# Mutating a minibinder against a Chlamydiota phosphoglycerate mutase

The target is 2,3-bisphosphoglycerate-dependent phosphoglycerate mutase from Chlamydiota.

Target sequence: MNLYLMQHGQANLKEIDMEESLSEKGQEIIKNSAIGLTKIPISFDVIICSPKKRSKQTAQIIADVFNFPKEKIIETEKVKPLAPAEETLDFISQYERVFIAGHLPSIKAIISFLLYSRSTINIDIQNGGCTKLDIEKDENILKWHLTPNILKRMI

Starting binder: QNKEWREIDSSKEFVDLAGAKFPLRQLKDGDLVILSNRDKDGKSDTVFFLKREGDKIFLKEETFPVN

The two are predicted to dock like this:
Amino acid sequence: MNLYLMQHGQANLKEIDMEESLSEKGQEIIKNSAIGLTKIPISFDVIICSPKKRSKQTAQIIADVFNFPKEKIIETEKVKPLAPAEETLDFISQYERVFIAGHLPSIKAIISFLLYSRSTINIDIQNGGCTKLDIEKDENILKWHLTPNILKRMI
Amino acid sequence: QNKEWREIDSSKEFVDLAGAKFPLRQLKDGDLVILSNRDKDGKSDTVFFLKREGDKIFLKEETFPVN
């Protein structure tokens, strides 16, 4: 299985927007990250997001840039901010190539779980940063982690 | 910027990549891993390229300003 993990875009504070939607800057950064991703070998059969508006909006921007079918965007609690890594991985096991518009800390929990690390890998995961893992029968492989700054530079 | 491949000590458990500790046992023969992190000054990102060729591990890095 190919797994792509993107931290959702920068969101408005609840004081500004009760639903914590993506800020204008957050939307721009996700769009640039998505365009950057189109410049490297990447493919997915499904985009998964949480019920949080910031996650759904991130998934929609990814889908728009990739011309990805909207009906293949799946909303689930299984990728919410505090989702247990095992529950997320059990849910996605039905798919072959998965892109998650997810959250911290669950993204770091998934990476640590897959790499059998006793300590969390200390990668600074930014809003719009993306990580690729390959899930293999014999082992799991971290392929890359790209910041939004590096993804934008690929354009 | 150092854009040249250099050999690193493959007997170590981890390599430090701008504060991210990457476990070297995760790197298989023929693998290429690409990691980027925000530098501590917040003004740049550094991209690290790690590859294993047999028993040898090689690293190169390149730093990019945020702006």
């Amino acid at each position: 299985m190919n797994l792509y993990l993107m931290q959702h875009g920068q969101a408005n504070l609840k004081e500004i927007d009760m639903e914590e939607s993506l800020s204008e800057k957050g939307q721009e950064i996700i769009k640039n990250s998505a365009i950057g991703l189109t410049k490297i070998p990447i493919s997915f059969d499904v985009i998964i997001c949480s019920p949080k508006k910031r996650s759904k909006q991130t998934a929609q921007i990814i889908a728009d840039v990739f011309n990805f079918p909207k009906e293949k965007i799946i909303e689930t609690e299984k990728v919410k901010p505090l989702a247990p890594a095992e529950e997320t991985l059990d849910f996605i096991s039905q798919y072959e190539r998965v892109f998650i518009a997810g959250h911290l800390p669950s993204i770091k929990a998934i990476i640590s779980f897959l790499l059998y690390s006793r300590s969390t890998i200390n990668i600074d995961i930014q809003n719009g940063g993306c990580t690729k893992l390959d899930i293999e029968k014999d082992e799991n492989i971290l392929k890359w982690h790209l910041t939004p700054n590096i993804l934008k530079r690929m354009i | 910027q150092n854009k040249e491949w250099r050999e690193i000590d493959s007997s170590k458990e981890f390599v430090d990549l701008a504060g991210a500790k990457f476990p070297l046992r995760q790197l298989k023969d023929g693998d290429l891993v690409i990691l980027s992190n925000r530098d501590k000054d917040g003004k740049s990102d550094t991209v690290f390229f790690l590859k294993r060729e047999g028993d040898k591990i090689f690293l190169k890095e390149e730093t990019f300003p945020v702006n």

Every structure and binding outcome here is computed, not measured.

## Trial 1: S36N

The S36N variant is predicted to bind far worse than the starting design, our current lead. Ser36, on binder strand 3, pairs its backbone with target His145 and hydrogen-bonds to the backbone of His145 and Thr147. With asparagine, the binder cannot be placed reliably, perhaps because a larger side chain has no room here.

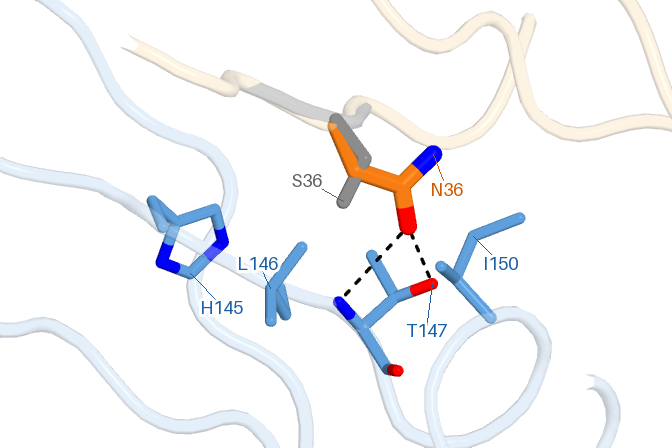
S36N beside target His145, Leu146 and Thr147, with the old side chain gray, the new one orange and target residues blue. Each close-up shows one of several predicted models, with close polar atoms joined by dashes; the text goes by what most predictions agree on, which may be fewer bonds.

## Trial 2: D45R/F64L

With D45R/F64L, the modelled binder holds the target much less tightly. Binder Asp45, on strand 4, hydrogen-bonds to target Thr147 and Asn149, while Phe64, on strand 5, rests against target Ile150 and Arg153. No trustworthy complex emerges, and the charge reversal cannot be separated from the loss of the ring.

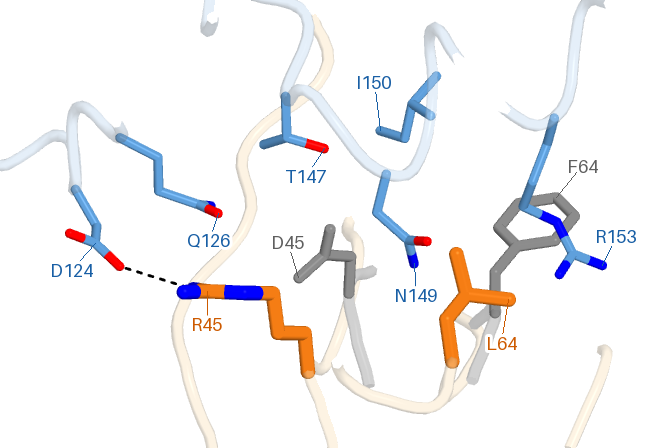
D45R/F64L with target Thr147, Asn149, Ile150 and Arg153.

## Trial 3: R25E/I34T

Here R25E/I34T keeps predicted binding about steady, so the current lead stays. Binder loop residue 25 loses only a glancing contact with target Leu115 and Tyr116. On strand 3, Thr34 keeps isoleucine's backbone bonds to target Lys143 and His145. Both side chains branch at the beta carbon, a shape that suits strands and may explain the tolerance.

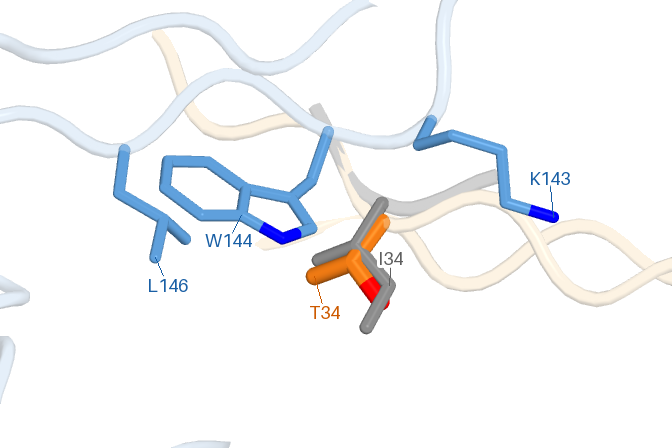
I34T with target Lys143, Trp144 and Leu146.

## Trial 4: I34M

The computed verdict on I34M is detrimental. Binder Met34 keeps the backbone pairing and reaches target Trp144 and Leu146, but binder Gln26 loses its hydrogen bond to target Leu115. The extra hydrophobic contact may not compensate for giving up beta branching.

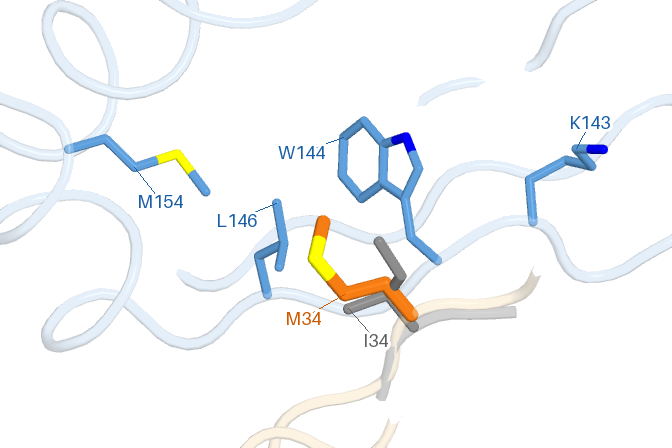
I34M with target Lys143, Trp144, Leu146 and Met154.

## Trial 5: I34L/R38P

Predicted binding after I34L/R38P is far worse than that of the current lead. Binder Leu34 retains the backbone bonds. Further along strand 3, Pro38 lies against target Asp124 and Gln126 but lacks arginine's hydrogen bond to Gln126. Proline may also distort the strand, though either mutation could contribute.

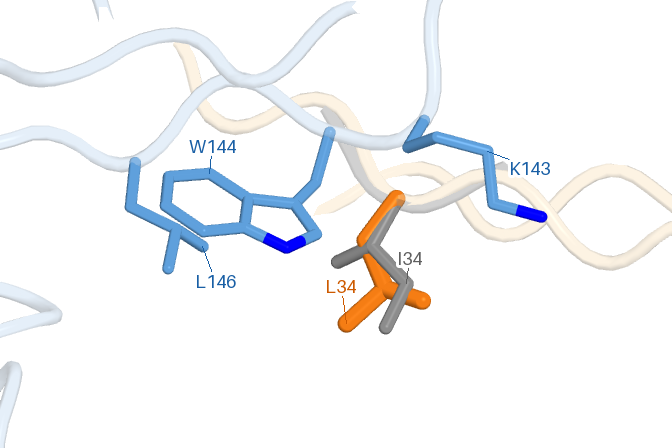
I34L with target Lys143, Trp144 and Leu146.

## Trial 6: I34L

The I34L variant is one to drop, as it is predicted to bind worse. Binder Leu34 keeps the backbone bond to target His145 but loses the one to Lys143, and binder Ala20 and Gln26 let go of target Ile123 and Leu115, respectively. Leucine matches isoleucine in size, again pointing to branching. The milder loss suggests that R38P added harm in trial 5.

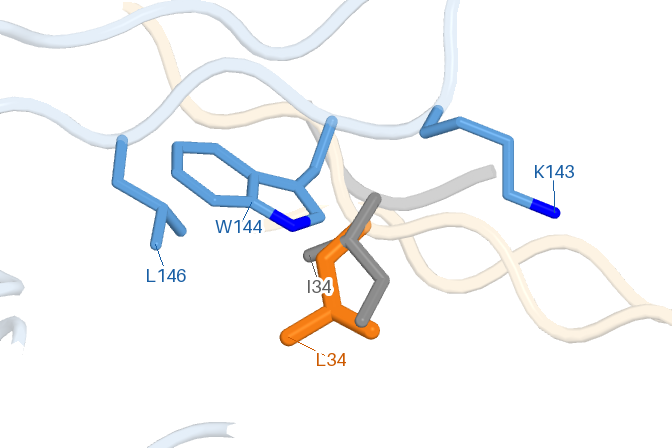
I34L beside target Lys143, Trp144 and Leu146.

## Trial 7: R25M/F64I

The R25M/F64I variant is expected to bind worse. Binder Met25 makes no lasting target contact, and Ile64 still meets target Ile150 and Arg153. Since position 25 hardly engages the target, the missing aromatic ring is the likelier cause, although this pair does not isolate it.

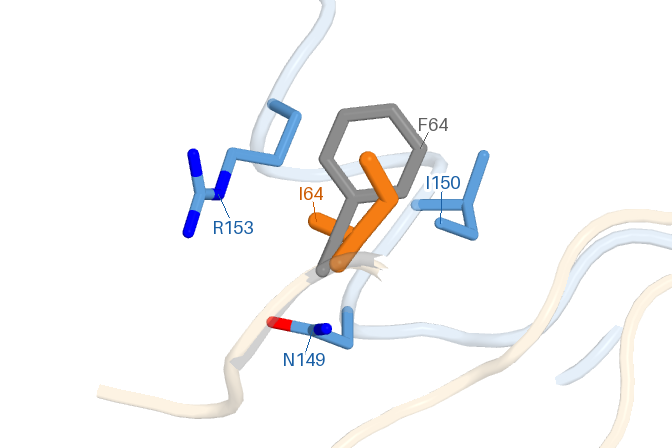
F64I with target Asn149, Ile150 and Arg153.

## Trial 8: F64W

With F64W, the binder is predicted to bind far less tightly. Trp64 still contacts target Ile150 and Arg153, but binder Gln26 leaves target Leu115, and binder Leu35 leaves target His145. The larger ring may shift the binder enough to loosen other parts of the interface.

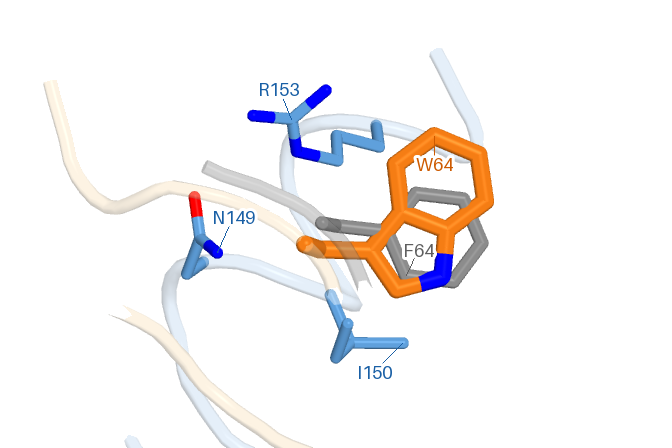
F64W with target Asn149, Ile150 and Arg153.

## Trial 9: R38K

Here R38K lowers predicted binding. Binder Lys38 keeps the positive charge but loses the hydrogen bond to target Gln126, merely brushing that residue, Asp124 and Thr147. Arginine's reach and flat, hydrogen-bonding guanidinium group seem to offer something that charge alone does not.

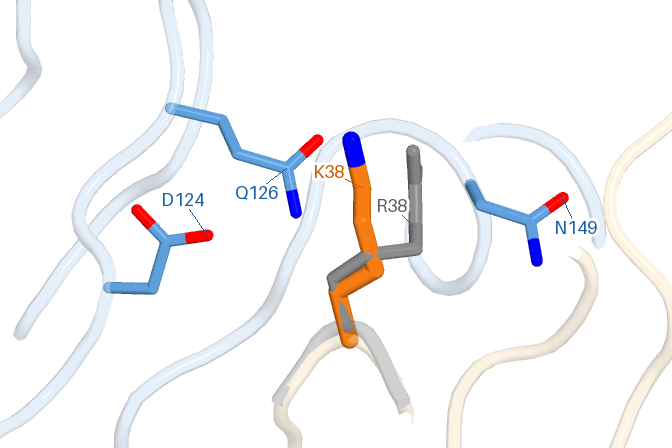
R38K with target Asp124, Gln126 and Asn149.

## Trial 10: D45S

D45S comes out as strongly detrimental in the prediction. Binder Asp45 hydrogen-bonds to target Thr147 and Asn149 and sits against Ile150, whereas the serine variant yields no dependable bound arrangement. Serine is probably too short, and its lone hydroxyl too limited, to replace the carboxylate.

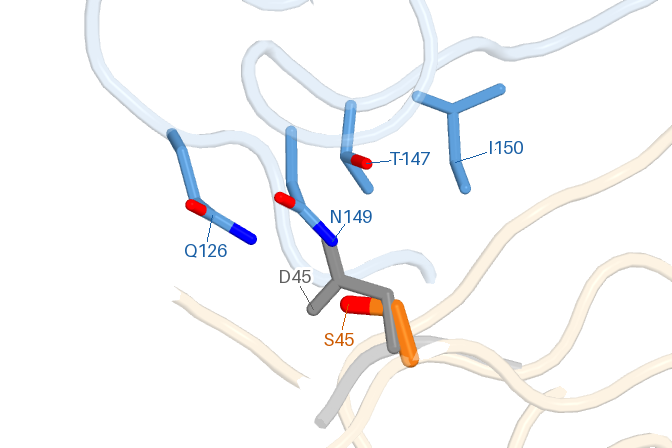
D45S with target Gln126, Thr147, Asn149 and Ile150.

## Trial 11: D31K

Modelled binding after D31K is better than that of the current lead, so this variant takes over. Binder loop residue 31 only grazes target Ile141 before and after, and binder Leu35 loses contact with target His145. These contacts do not explain the gain; a longer-range electrostatic effect is one possibility.

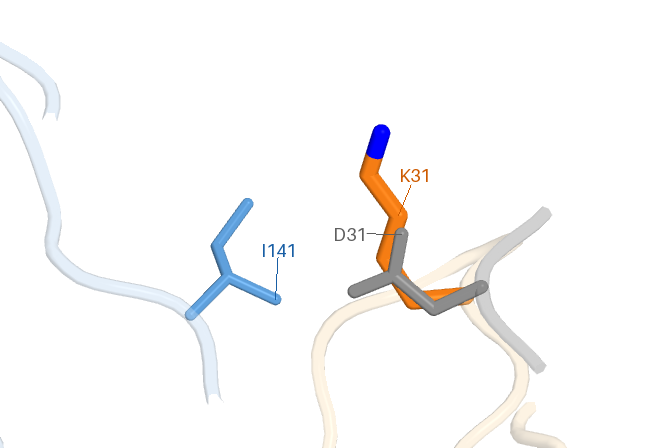
D31K with target Ile141.

## Trial 12: L35I/S36A

The L35I/S36A variant is a keeper, predicted to bind better, and both mutations join D31K in the current lead. Binder Ile35 keeps leucine's contact with target Leu142 and adds Ile123. Ala36 gives up serine's side-chain hydrogen bonds but retains backbone pairing with target His145 and nestles against Leu146. Binder Arg38 also gains contact with target Asp124. A closer hydrophobic fit along strand 3 plausibly helps, but neither mutation can be credited alone.

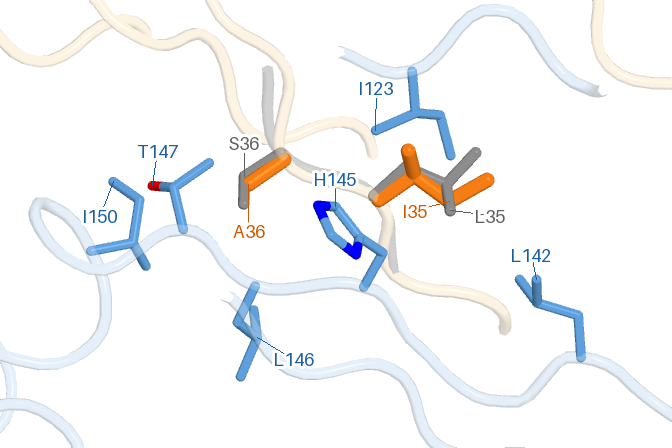
L35I/S36A with target Ile123, Leu142, His145 and Leu146.

## Trial 13: I34W

The I34W variant is predicted to bind worse than the new current lead. Binder Trp34 preserves the backbone bonds and adds contacts with target Trp144 and Leu146, as methionine did. Once more, a residue without beta branching fares poorly despite touching more of the target.

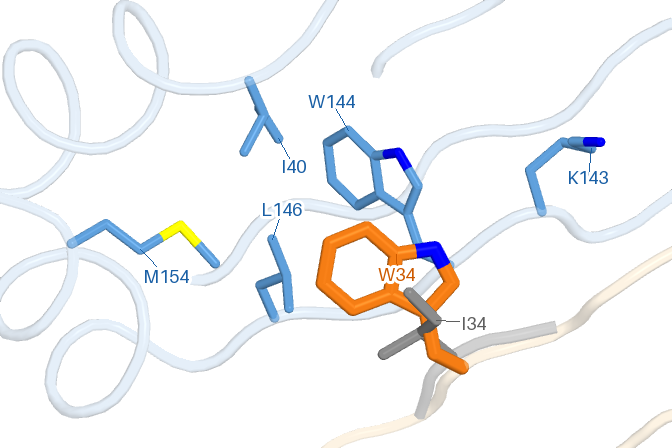
I34W with target Ile40, Lys143, Trp144, Leu146 and Met154.

## Trial 14: Q26N

With Q26N, the modelled binder holds on about as tightly, and the current lead stays. Binder Gln26, in a loop, touches target Leu115 and bonds to its backbone; the shorter Asn26 bonds to the backbone of target Leu142 instead. Binder Ile35 loses its Leu142 contact. The changes appear to balance out.

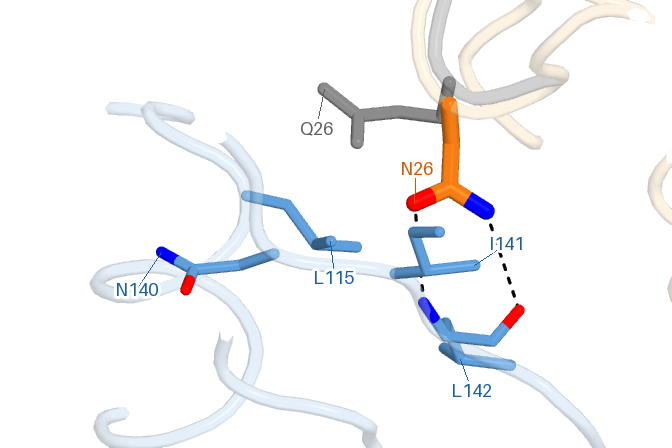
Q26N with target Leu115, Asn140, Ile141 and Leu142.

## Trial 15: R38E

Here R38E lowers computed binding. Binder Glu38 loses arginine's contact with target Asp124 and hydrogen bond to Gln126. Binder Asn37 and Asp45 also lose their bonds to target Asp124 and Asn149, respectively. Repulsion from Asp124 may contribute, but lysine also fell short, so the missing Gln126 bond is the common thread.

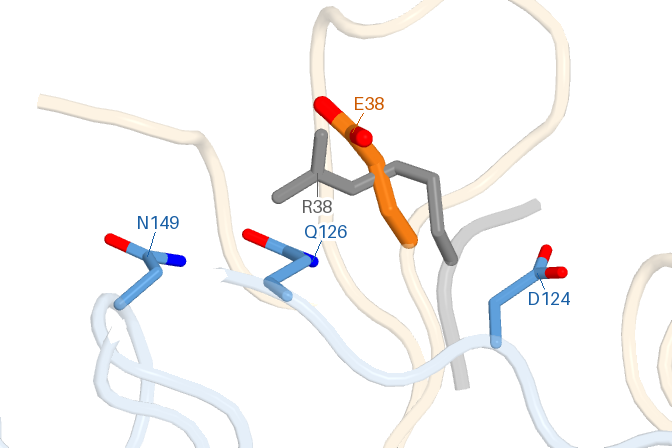
R38E with target Asp124, Gln126 and Asn149.

## Trial 16: Q26N/N37L

The predicted effect of Q26N/N37L is inconsequential, and neither mutation is kept. Binder Asn26 again switches to target Leu142. On strand 3, Leu37 stays against target Ile123 but cannot make asparagine's hydrogen bond to the Asp124 backbone. New contacts, including binder Ala36 with target Ile150, may offset the loss.

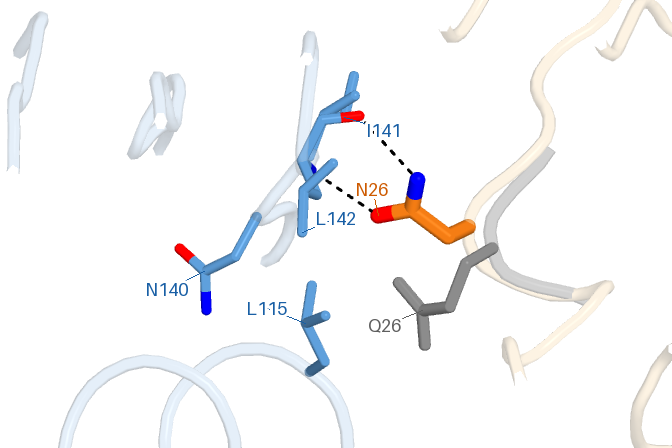
Q26N beside target Leu115 and Leu142.

## Trial 17: F64L

Predicted binding after F64L is worse than that of the current lead. Binder Leu64 still touches target Ile150 and Arg153, while binder Gln26 loses its bond to target Leu115. Phenylalanine's flat ring probably fits against the isoleucine and arginine better than an aliphatic side chain does.

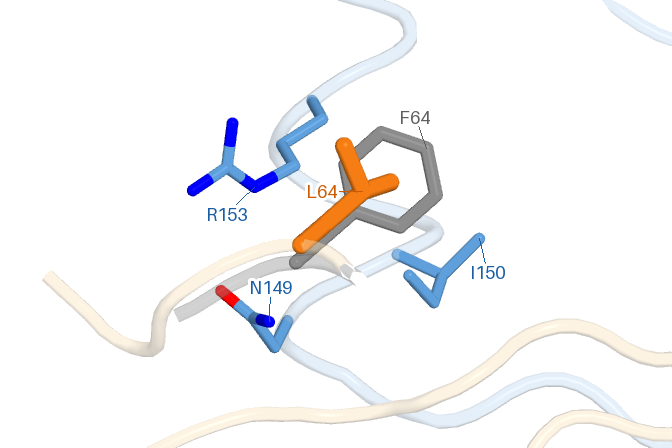
F64L with target Asn149, Ile150 and Arg153.

## Trial 18: N2K/Q26N

The N2K/Q26N variant brings no real predicted gain or loss and is not carried forward. Binder loop residue 2 has no persistent target contact in either form. Asn26 repeats its move from target Leu115 to Leu142, reinforcing the idea that either amide serves.

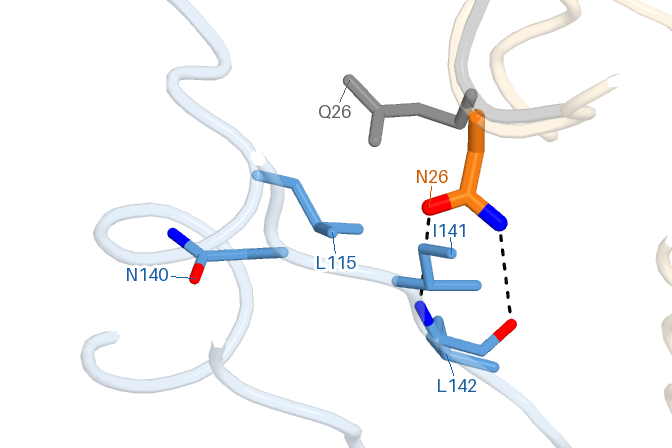
Q26N near target Leu115, Ile141 and Leu142.

## Trial 19: E13P/A20T

The E13P/A20T variant is expected to bind worse. On binder strand 2, Thr20 keeps alanine's contacts with target Asn122 and Ile123 and adds a bond to the Asn122 backbone, but binder Asn37 and Arg38 lose their hold on target Asp124. Binder loop residue 13 makes no stable contact before or after. Either threonine's bulk or proline's rigidity could be responsible.

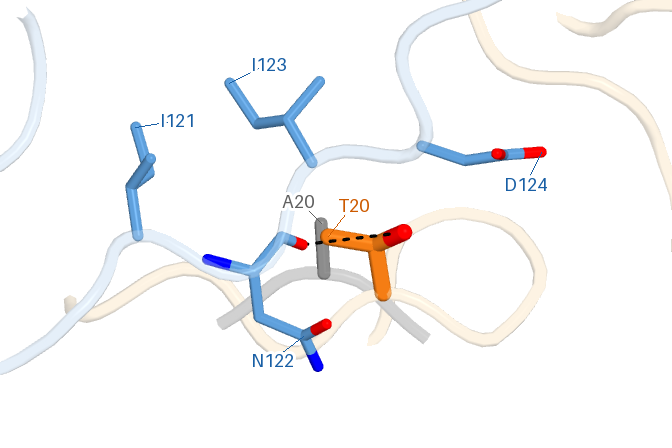
A20T with target Ile121, Asn122, Ile123 and Asp124.

## The final design: D31K/L35I/S36A

The best design is the one from trial 12, predicted to bind far better than the start, with a confidently modelled interface.

Final binder: QNKEWREIDSSKEFVDLAGAKFPLRQLKDGKLVIIANRDKDGKSDTVFFLKREGDKIFLKEETFPVN

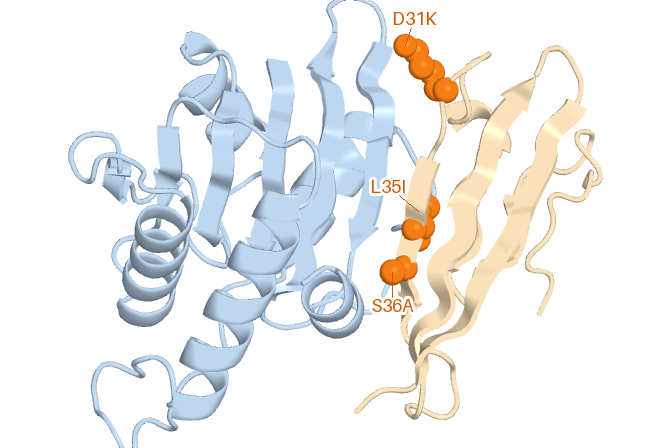
The final complex, with the target pale blue, the binder pale orange and the side chains changed by D31K/L35I/S36A as orange spheres.

## What this target wants from a binder

The predictions favor a binder strand that pairs with the backbone of target Lys143 and His145. Along it, they favor a beta-branched residue at 34, and Ile35 together with a small Ala36 against target Ile123, Leu142 and Leu146.

Around that strand, they favor binder Arg38 bonding to target Gln126, Asp45 bonding to target Thr147 and Asn149, and Phe64 against target Ile150 and Arg153. Lysine is preferred to aspartate at binder position 31, for unclear reasons, while 26 accepts either amide and 37 tolerates leucine alongside Asn26. Binder Ala20, Phe22, Val47 and Pro65 also line the interface, but none is tested alone.

The predictions disfavor leucine, methionine or tryptophan at binder position 34, asparagine at 36, and every replacement tried at 38, 45 and 64. Added bulk deserves caution even when it makes new contacts, since predicted binding can still fall.